User: The target is a bacterial protein with an RNase H type-1 domain, and the binder is an 81-residue minibinder.

Target sequence: MNDKVILYSDGGARGNPGVAAIGFVIYDLGGKEMVRFKHYLGITTNNQAEYKALIAGMEEALKIGAKDLVCHLDSELVVRQLTGKYKVREEGLKPLTADTLRLTAKFNRVEFVHVPREKNKLADQLVNEALDEIVT

Starting binder: NSAADALRRYIEKLRKELIKIRLAYPPPAYDAVEVFQKYARKFKEKAKELGVSPKDEEKLLDEFVEMFLAVMLYEDPEELQ

Predicted starting complex, target first:
Amino acid sequence: MNDKVILYSDGGARGNPGVAAIGFVIYDLGGKEMVRFKHYLGITTNNQAEYKALIAGMEEALKIGAKDLVCHLDSELVVRQLTGKYKVREEGLKPLTADTLRLTAKFNRVEFVHVPREKNKLADQLVNEALDEIVT
Amino acid sequence: NSAADALRRYIEKLRKELIKIRLAYPPPAYDAVEVFQKYARKFKEKAKELGVSPKDEEKLLDEFVEMFLAVMLYEDPEELQ
């Protein structure tokens, strides 16, 4: 029964904009890893990559059948934008913000929680692995 | 058509409610995602009540989302009045 799952996501670029990748991991409530994912994006900004990682993770949570979702990000800016604490002025982020909100409507409840980078290590590692595979 | 037009008018009703939330003092004790999910449910329930086709509902959901973003995340208070 996967009614509630925990998502950790990260996105990053080498340069801003630069070559970018995403990573995420989904856990059940007992802390057991259900899925991990990494993917090269091409050229984006850091914030675009963060949103795209979140969106990809939320889409996977839907495929798992989750009704409740807690999303952990180490991007304070993205969390503050989604919770209405910081305005979204950048035109490139507006479609991504819209996609994220549209996805929340498919869940019973979604939370966005900022976590320090040291508590998001696996998602960060997945981003770096995806980027390292392209460079090498 | 008549059902889609009624739902579009309902979006304007929701916009007015959201403006009150955005401009409230002291600010209500909930975040934009909670408000969005609540109002998205109101939108979906109204679409069902009105019998709006799935295709029209999808288009109007896009309009609702863009209105929500403008009111709650993009615009300054003066732009809402």

What is the site like?

Advisor: It spans a helical face from Lys94 to Ala105, a strand from Arg109 to Phe112, and a helix end and loop from Leu82 to Arg89. It offers nonpolar patches, exposed backbone and several positive charges. Every residue mentioned from 82 upward is the target's, and lower numbers are the binder's. All structures and outcomes here are computed predictions, not measurements. Each mutant is compared with the template, the best design up to that point.

User: What happens with leucine in place of Glu75?

Advisor: Glu75, in the binder's tail loop, only grazes the target's Lys87. Predicted affinity is essentially unchanged, so the template stays. Leucine finds no lasting partner, which may explain the indifference.

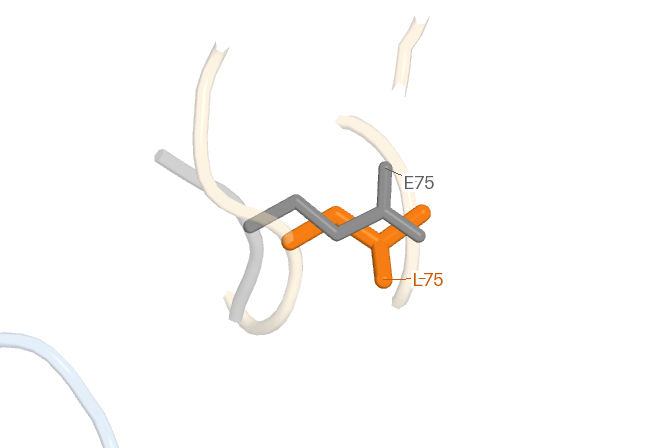
Leucine in place of Glu75, old side chain gray and new orange, with no target residue (blue in close-ups) near enough to draw. Only one of the repeated predictions is pictured each time, with dashes for its possible hydrogen bonds; only those that persist from model to model count as bonds in the text.

User: And threonine in place of Ala32, with valine in place of Phe68?

Advisor: Ala32, in helix 2, rests against Thr83 and shares a backbone hydrogen bond with it, while Phe68, in helix 3, covers Leu101. This mutant underperforms in silico. Threonine adds a hydrogen bond to Thr83, but valine no longer reaches Leu101. Lost nonpolar contact may be the cost, though neither swap is isolated.

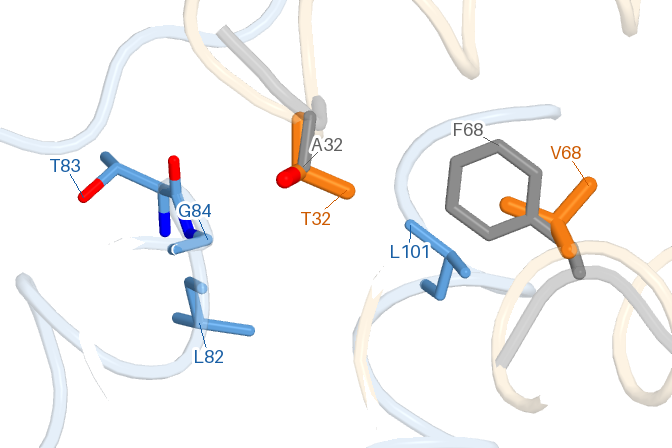
Threonine in place of Ala32 and valine in place of Phe68, with target Thr83 and Leu101.

User: How about glutamine in place of Val65?

Advisor: Val65, in helix 3, sits against the target's Ala98. Predicted affinity falls sharply. Glutamine leaves Ala98 and hydrogen-bonds to Arg102, and packing is lost elsewhere. The spot probably suits a compact nonpolar side chain.

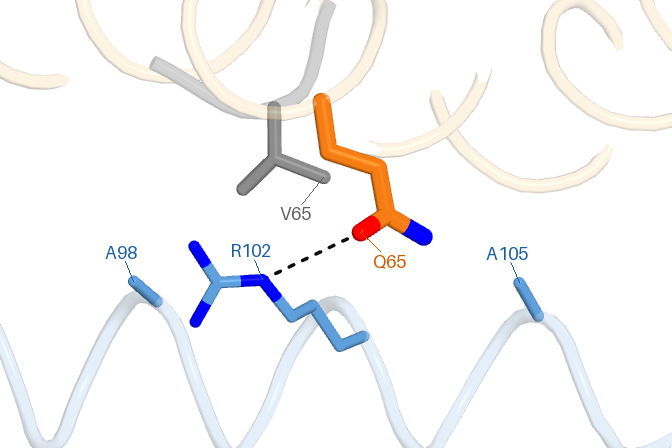
Glutamine in place of Val65, with target Ala98, Arg102 and Ala105.

User: What of glutamate in place of Pro28, plus leucine in place of Glu75?

Advisor: Both lie in loops: Pro28 has no stable target contact, and Glu75 skims Lys87. The calculation strongly favors the pair, which becomes the template. Neither new side chain holds the target, but the backbone of neighboring Pro27 gains a hydrogen bond to Lys85. Since Leu75 alone is neutral, the swap at 28 seems to matter, alone or in combination, perhaps by letting its loop settle differently.

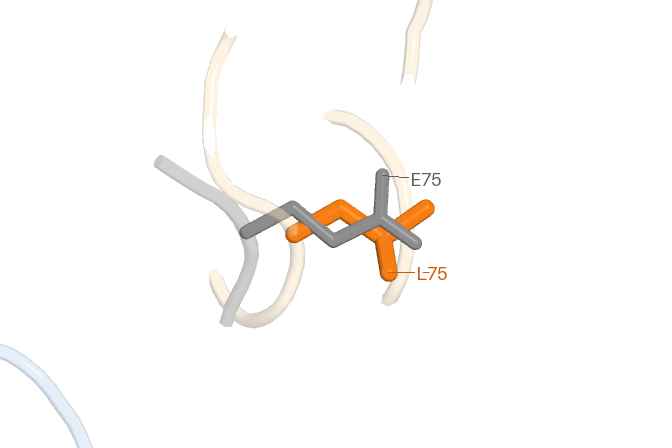
Leucine in place of Glu75, with no target residue close enough to show.

User: What does methionine in place of Gln37 do?

Advisor: Gln37, in helix 2, touches Thr104 and hydrogen-bonds to the Val110 backbone. The mutant ties with the template in silico and is not kept. Methionine retains only the Thr104 contact, suggesting that the hydrogen bond is dispensable.

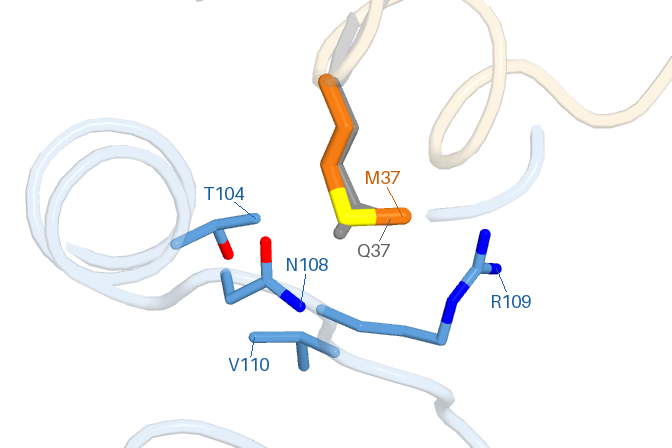
Methionine in place of Gln37, with target Thr104 and Val110.

User: And leucine in place of Gln37?

Advisor: The same Thr104 and Val110 contacts are at stake. Predicted affinity holds level, and glutamine stays. Leucine lies against Thr104 and Arg109, so nonpolar contact can apparently stand in for the polar one.

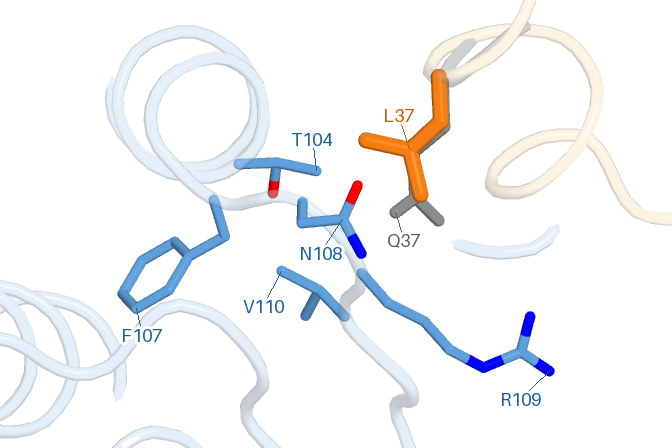
Leucine in place of Gln37, with target Thr104, Arg109 and Val110.

User: What about asparagine in place of Lys44?

Advisor: Lys44, in helix 2, leans on Ala105 and hydrogen-bonds to its backbone. The calculation has no real preference, leaving the template alone. Asparagine preserves that bond, so the positive charge seems unnecessary.

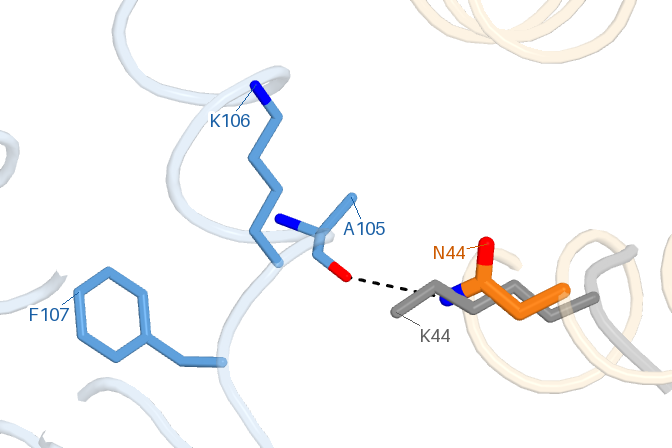
Asparagine in place of Lys44, with target Ala105, Lys106 and Phe107.

User: And glutamine in place of Arg41?

Advisor: In this template Arg41, also in helix 2, merely brushes Asn108. Predicted affinity hardly moves, and arginine remains. Glutamine makes no persistent contact, but there is probably little to lose.

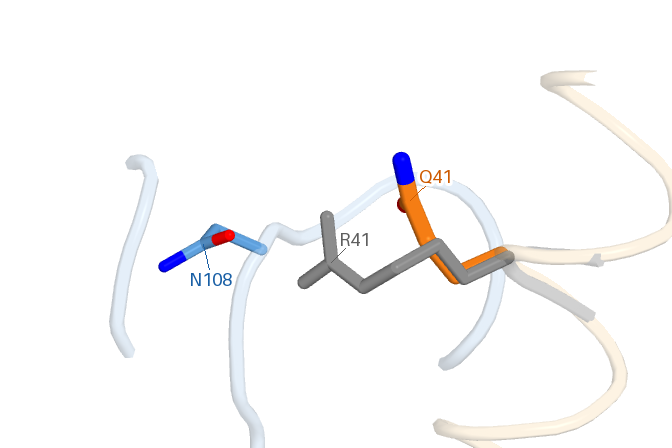
Glutamine in place of Arg41, with target Asn108.

User: How does tryptophan in place of Asp31 fare alongside glutamate in place of Phe36?

Advisor: Loop residue Asp31 touches Thr83, while Phe36, in helix 2, spreads over Leu101, Thr104 and Ala105. The pair is disfavored by the calculation. Tryptophan scarcely meets Thr83, glutamate keeps only Leu101, and the binder shifts, losing hydrogen bonds to Lys85. A charge on a largely nonpolar patch is a plausible cause, but either swap could contribute.

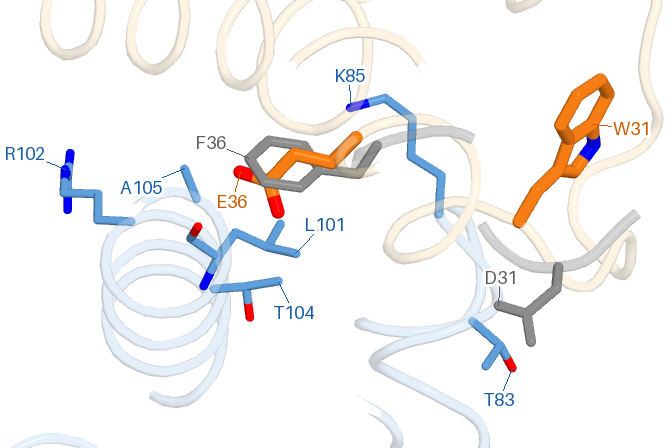
Tryptophan in place of Asp31 and glutamate in place of Phe36, with target Thr83, Leu101, Thr104 and Ala105.

User: What about valine in place of Ala32, with isoleucine in place of Val65?

Advisor: Ala32 has its backbone bond to Thr83, and Val65 touches Ala98 and Arg102. This mutant underperforms badly in silico. Val32 contacts Thr83 and Gly84 without that bond, and Ile65 keeps Arg102 but loses Ala98. Both spots may be short of room, though their effects cannot be separated.

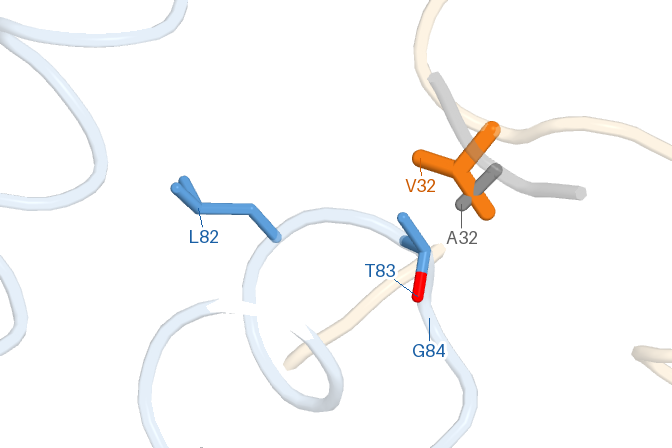
Valine in place of Ala32, with target Leu82, Thr83 and Gly84.

User: And isoleucine in place of Lys44, with glycine in place of Asp76?

Advisor: Lys44 bonds to the Ala105 backbone, and Asp76, in the tail loop, forms a salt bridge with Lys87. Predicted affinity falls. Neither replacement engages the target. Isoleucine's side chain cannot donate a hydrogen bond and glycine has no charge, so either loss could be responsible.

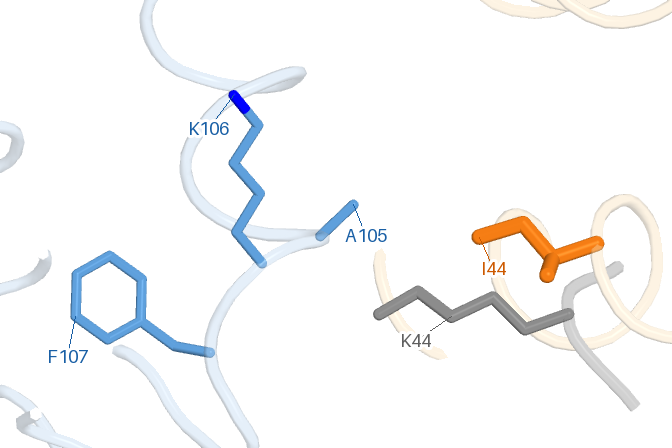
Isoleucine in place of Lys44, with target Ala105, Lys106 and Phe107.

User: What does asparagine in place of Val33 do?

Advisor: Val33, early in helix 2, nestles among Leu82, Thr83 and Phe112. Predicted affinity rises, making this mutant the template. Asparagine stays against Phe112 and hydrogen-bonds to the Val110 backbone, while binder Glu34 gains a salt bridge with Arg109. The amide likely satisfies exposed strand backbone, which valine's side chain cannot do.

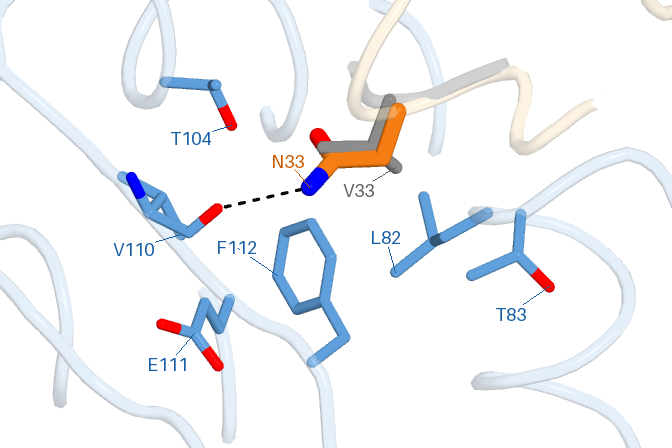
Asparagine in place of Val33, with target Leu82, Thr83, Val110 and Phe112.

User: How about glutamine in place of Asp31 and tyrosine in place of Glu34?

Advisor: Asp31 rests on Thr83, and Glu34, in helix 2, pairs with Arg109. The calculation disfavors this mutant. Both new residues make only glancing contacts, and Asn33 loses its bond to Val110. Removing two negative charges beside a positive surface may be the trouble, with neither swap singled out.

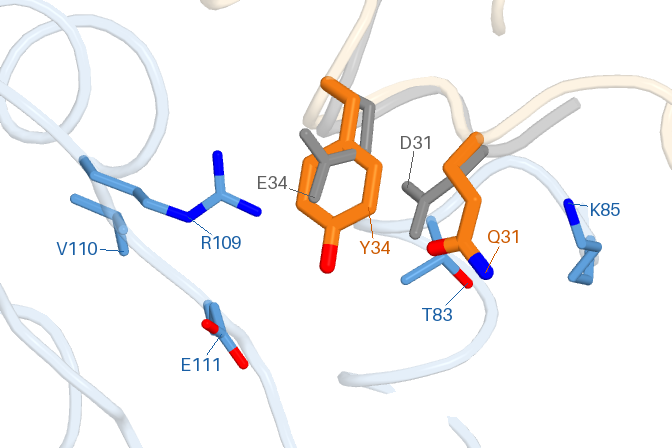
Glutamine in place of Asp31 and tyrosine in place of Glu34, with target Thr83, Lys85 and Arg109.

User: And valine in place of Tyr74?

Advisor: Tyr74, at the end of helix 3, touches Val88 and Lys94 and hydrogen-bonds to Thr97 and the Lys94 backbone. The mutant outperforms the template in silico and replaces it. Valine keeps only the packing against Lys94. Binder Leu69 trades Ala98 and Leu101 for Lys94, and Phe68 leaves Leu101. A smaller residue may let the helix reseat, but the contacts do not clearly explain the gain.

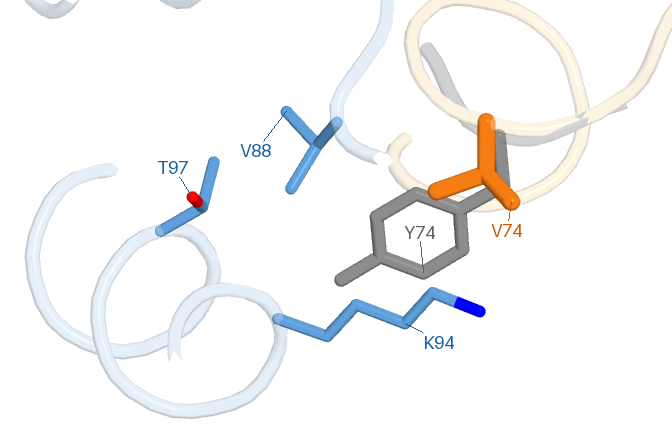
Valine in place of Tyr74, with target Val88, Lys94 and Thr97.

User: What of tyrosine in place of Phe36, with tryptophan in place of Asp62?

Advisor: Phe36 covers Leu101, Thr104 and Ala105, and Asp62, in helix 3, pairs with Arg102. The computed result is a draw, so neither swap is kept. Tyrosine retains the ring's contacts and bonds to the Leu101 backbone, while tryptophan lies on Ala98 and Arg102. Binder Glu58 picks up a salt bridge to Arg102, possibly compensating for the lost aspartate.

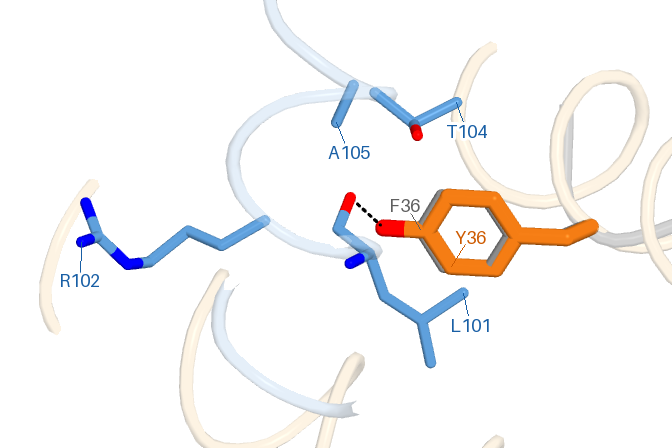
Tyrosine in place of Phe36, with target Leu101, Thr104 and Ala105.

User: What happens with proline in place of Val74?

Advisor: Val74 contacts the target's Lys94. Predicted affinity falls steeply. Proline just grazes Lys87, and both the Leu73 backbone bond to Val88 and the Asp76 salt bridge to Arg89 disappear. Its rigid ring probably distorts the helix end that positions those neighbors.

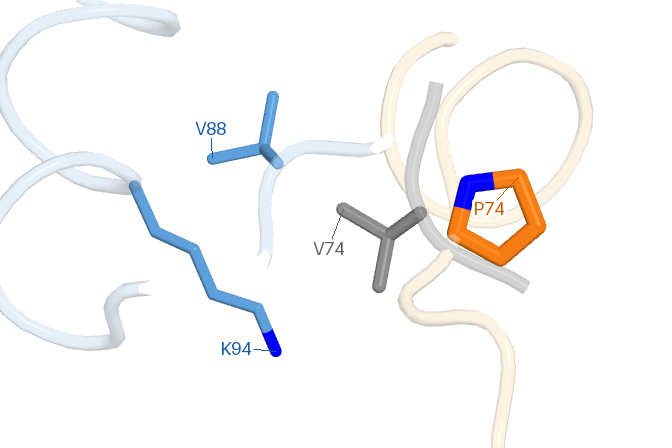
Proline in place of Val74, with target Val88 and Lys94.

User: And valine in place of Arg41, with phenylalanine in place of Val74?

Advisor: Arg41 now hydrogen-bonds to the Asn108 backbone, and Val74 meets Lys94. Together the swaps underperform in silico. Val41 has no lasting contact, Phe74 touches Val88 and Lys94, and Leu69 returns to Ala98 and Leu101. That resembles the Tyr74 arrangement, hinting that a ring is unhelpful here, though losing the arginine may also count.

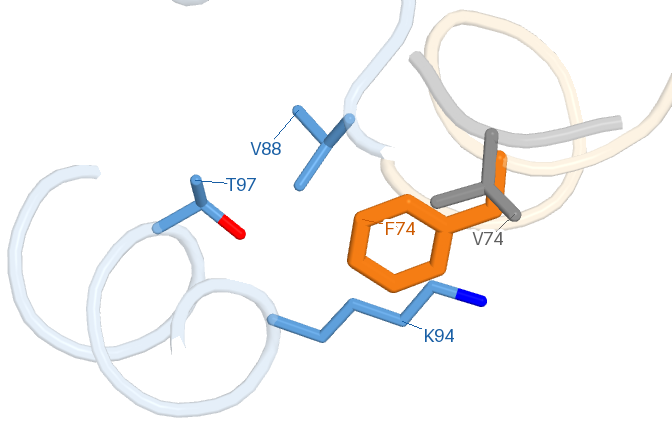
Phenylalanine in place of Val74, with target Val88, Lys94 and Thr97.

User: What about tryptophan in place of Glu28?

Advisor: Glu28 makes only faint contact with Lys85 from its loop. Predicted affinity is about the same, and the template stands. Tryptophan is equally peripheral, suggesting that the earlier gain owes more to removing proline than to adding charge.

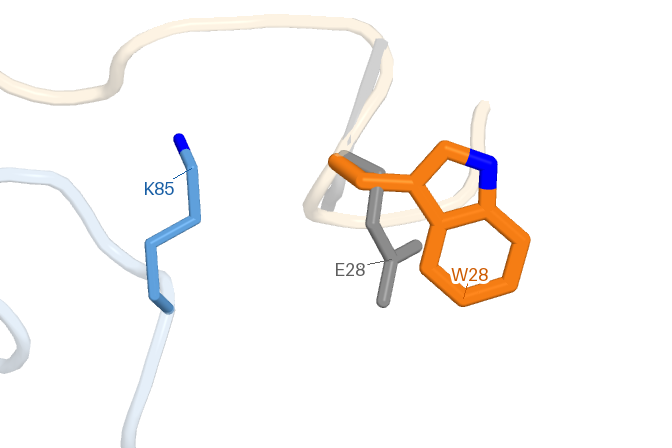
Tryptophan in place of Glu28, with target Lys85.

User: Which design comes out best overall?

Advisor: It carries glutamate in place of Pro28, asparagine in place of Val33, valine in place of Tyr74 and leucine in place of Glu75. The calculation favors it over the start by a wide margin and models its interface confidently.

Final binder: NSAADALRRYIEKLRKELIKIRLAYPPEAYDANEVFQKYARKFKEKAKELGVSPKDEEKLLDEFVEMFLAVMLVLDPEELQ

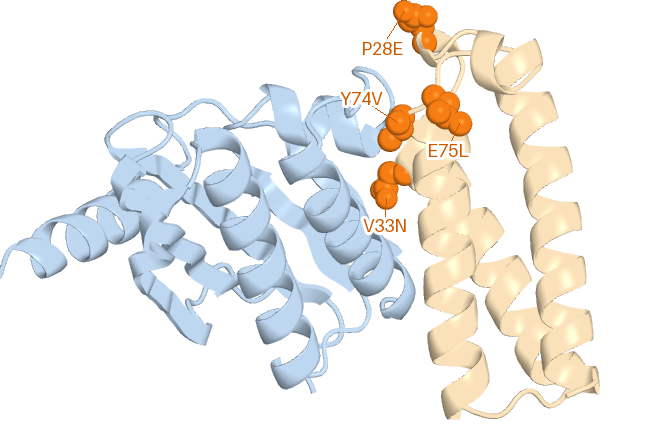
The final complex, target pale blue and binder pale orange, with side chains that differ from the start as orange spheres.

User: So what does this target want from a binder?

Advisor: Against the target's helical face, the predictions favor an aromatic ring at binder position 36 and a compact nonpolar residue, valine, at 65. They also favor partners for exposed target backbone: asparagine at 33 for Val110, probably a hydrogen-bond donor at 44 for Ala105, and the main chains of Ala32 and Leu73 for Thr83 and Val88. Acidic residues at 34 and 76 complement Arg109, Lys87 and Arg89, although the evidence for them comes from paired swaps. Valine is preferred at 74, while 37 accepts glutamine, methionine or leucine, and 28 accepts glutamate or tryptophan.

The predictions argue against proline at 74 and probably at 28, and against larger residues at 65 or 74. More tentatively, they discourage extra bulk at 32, replacing Asp31, and a negative charge at 36.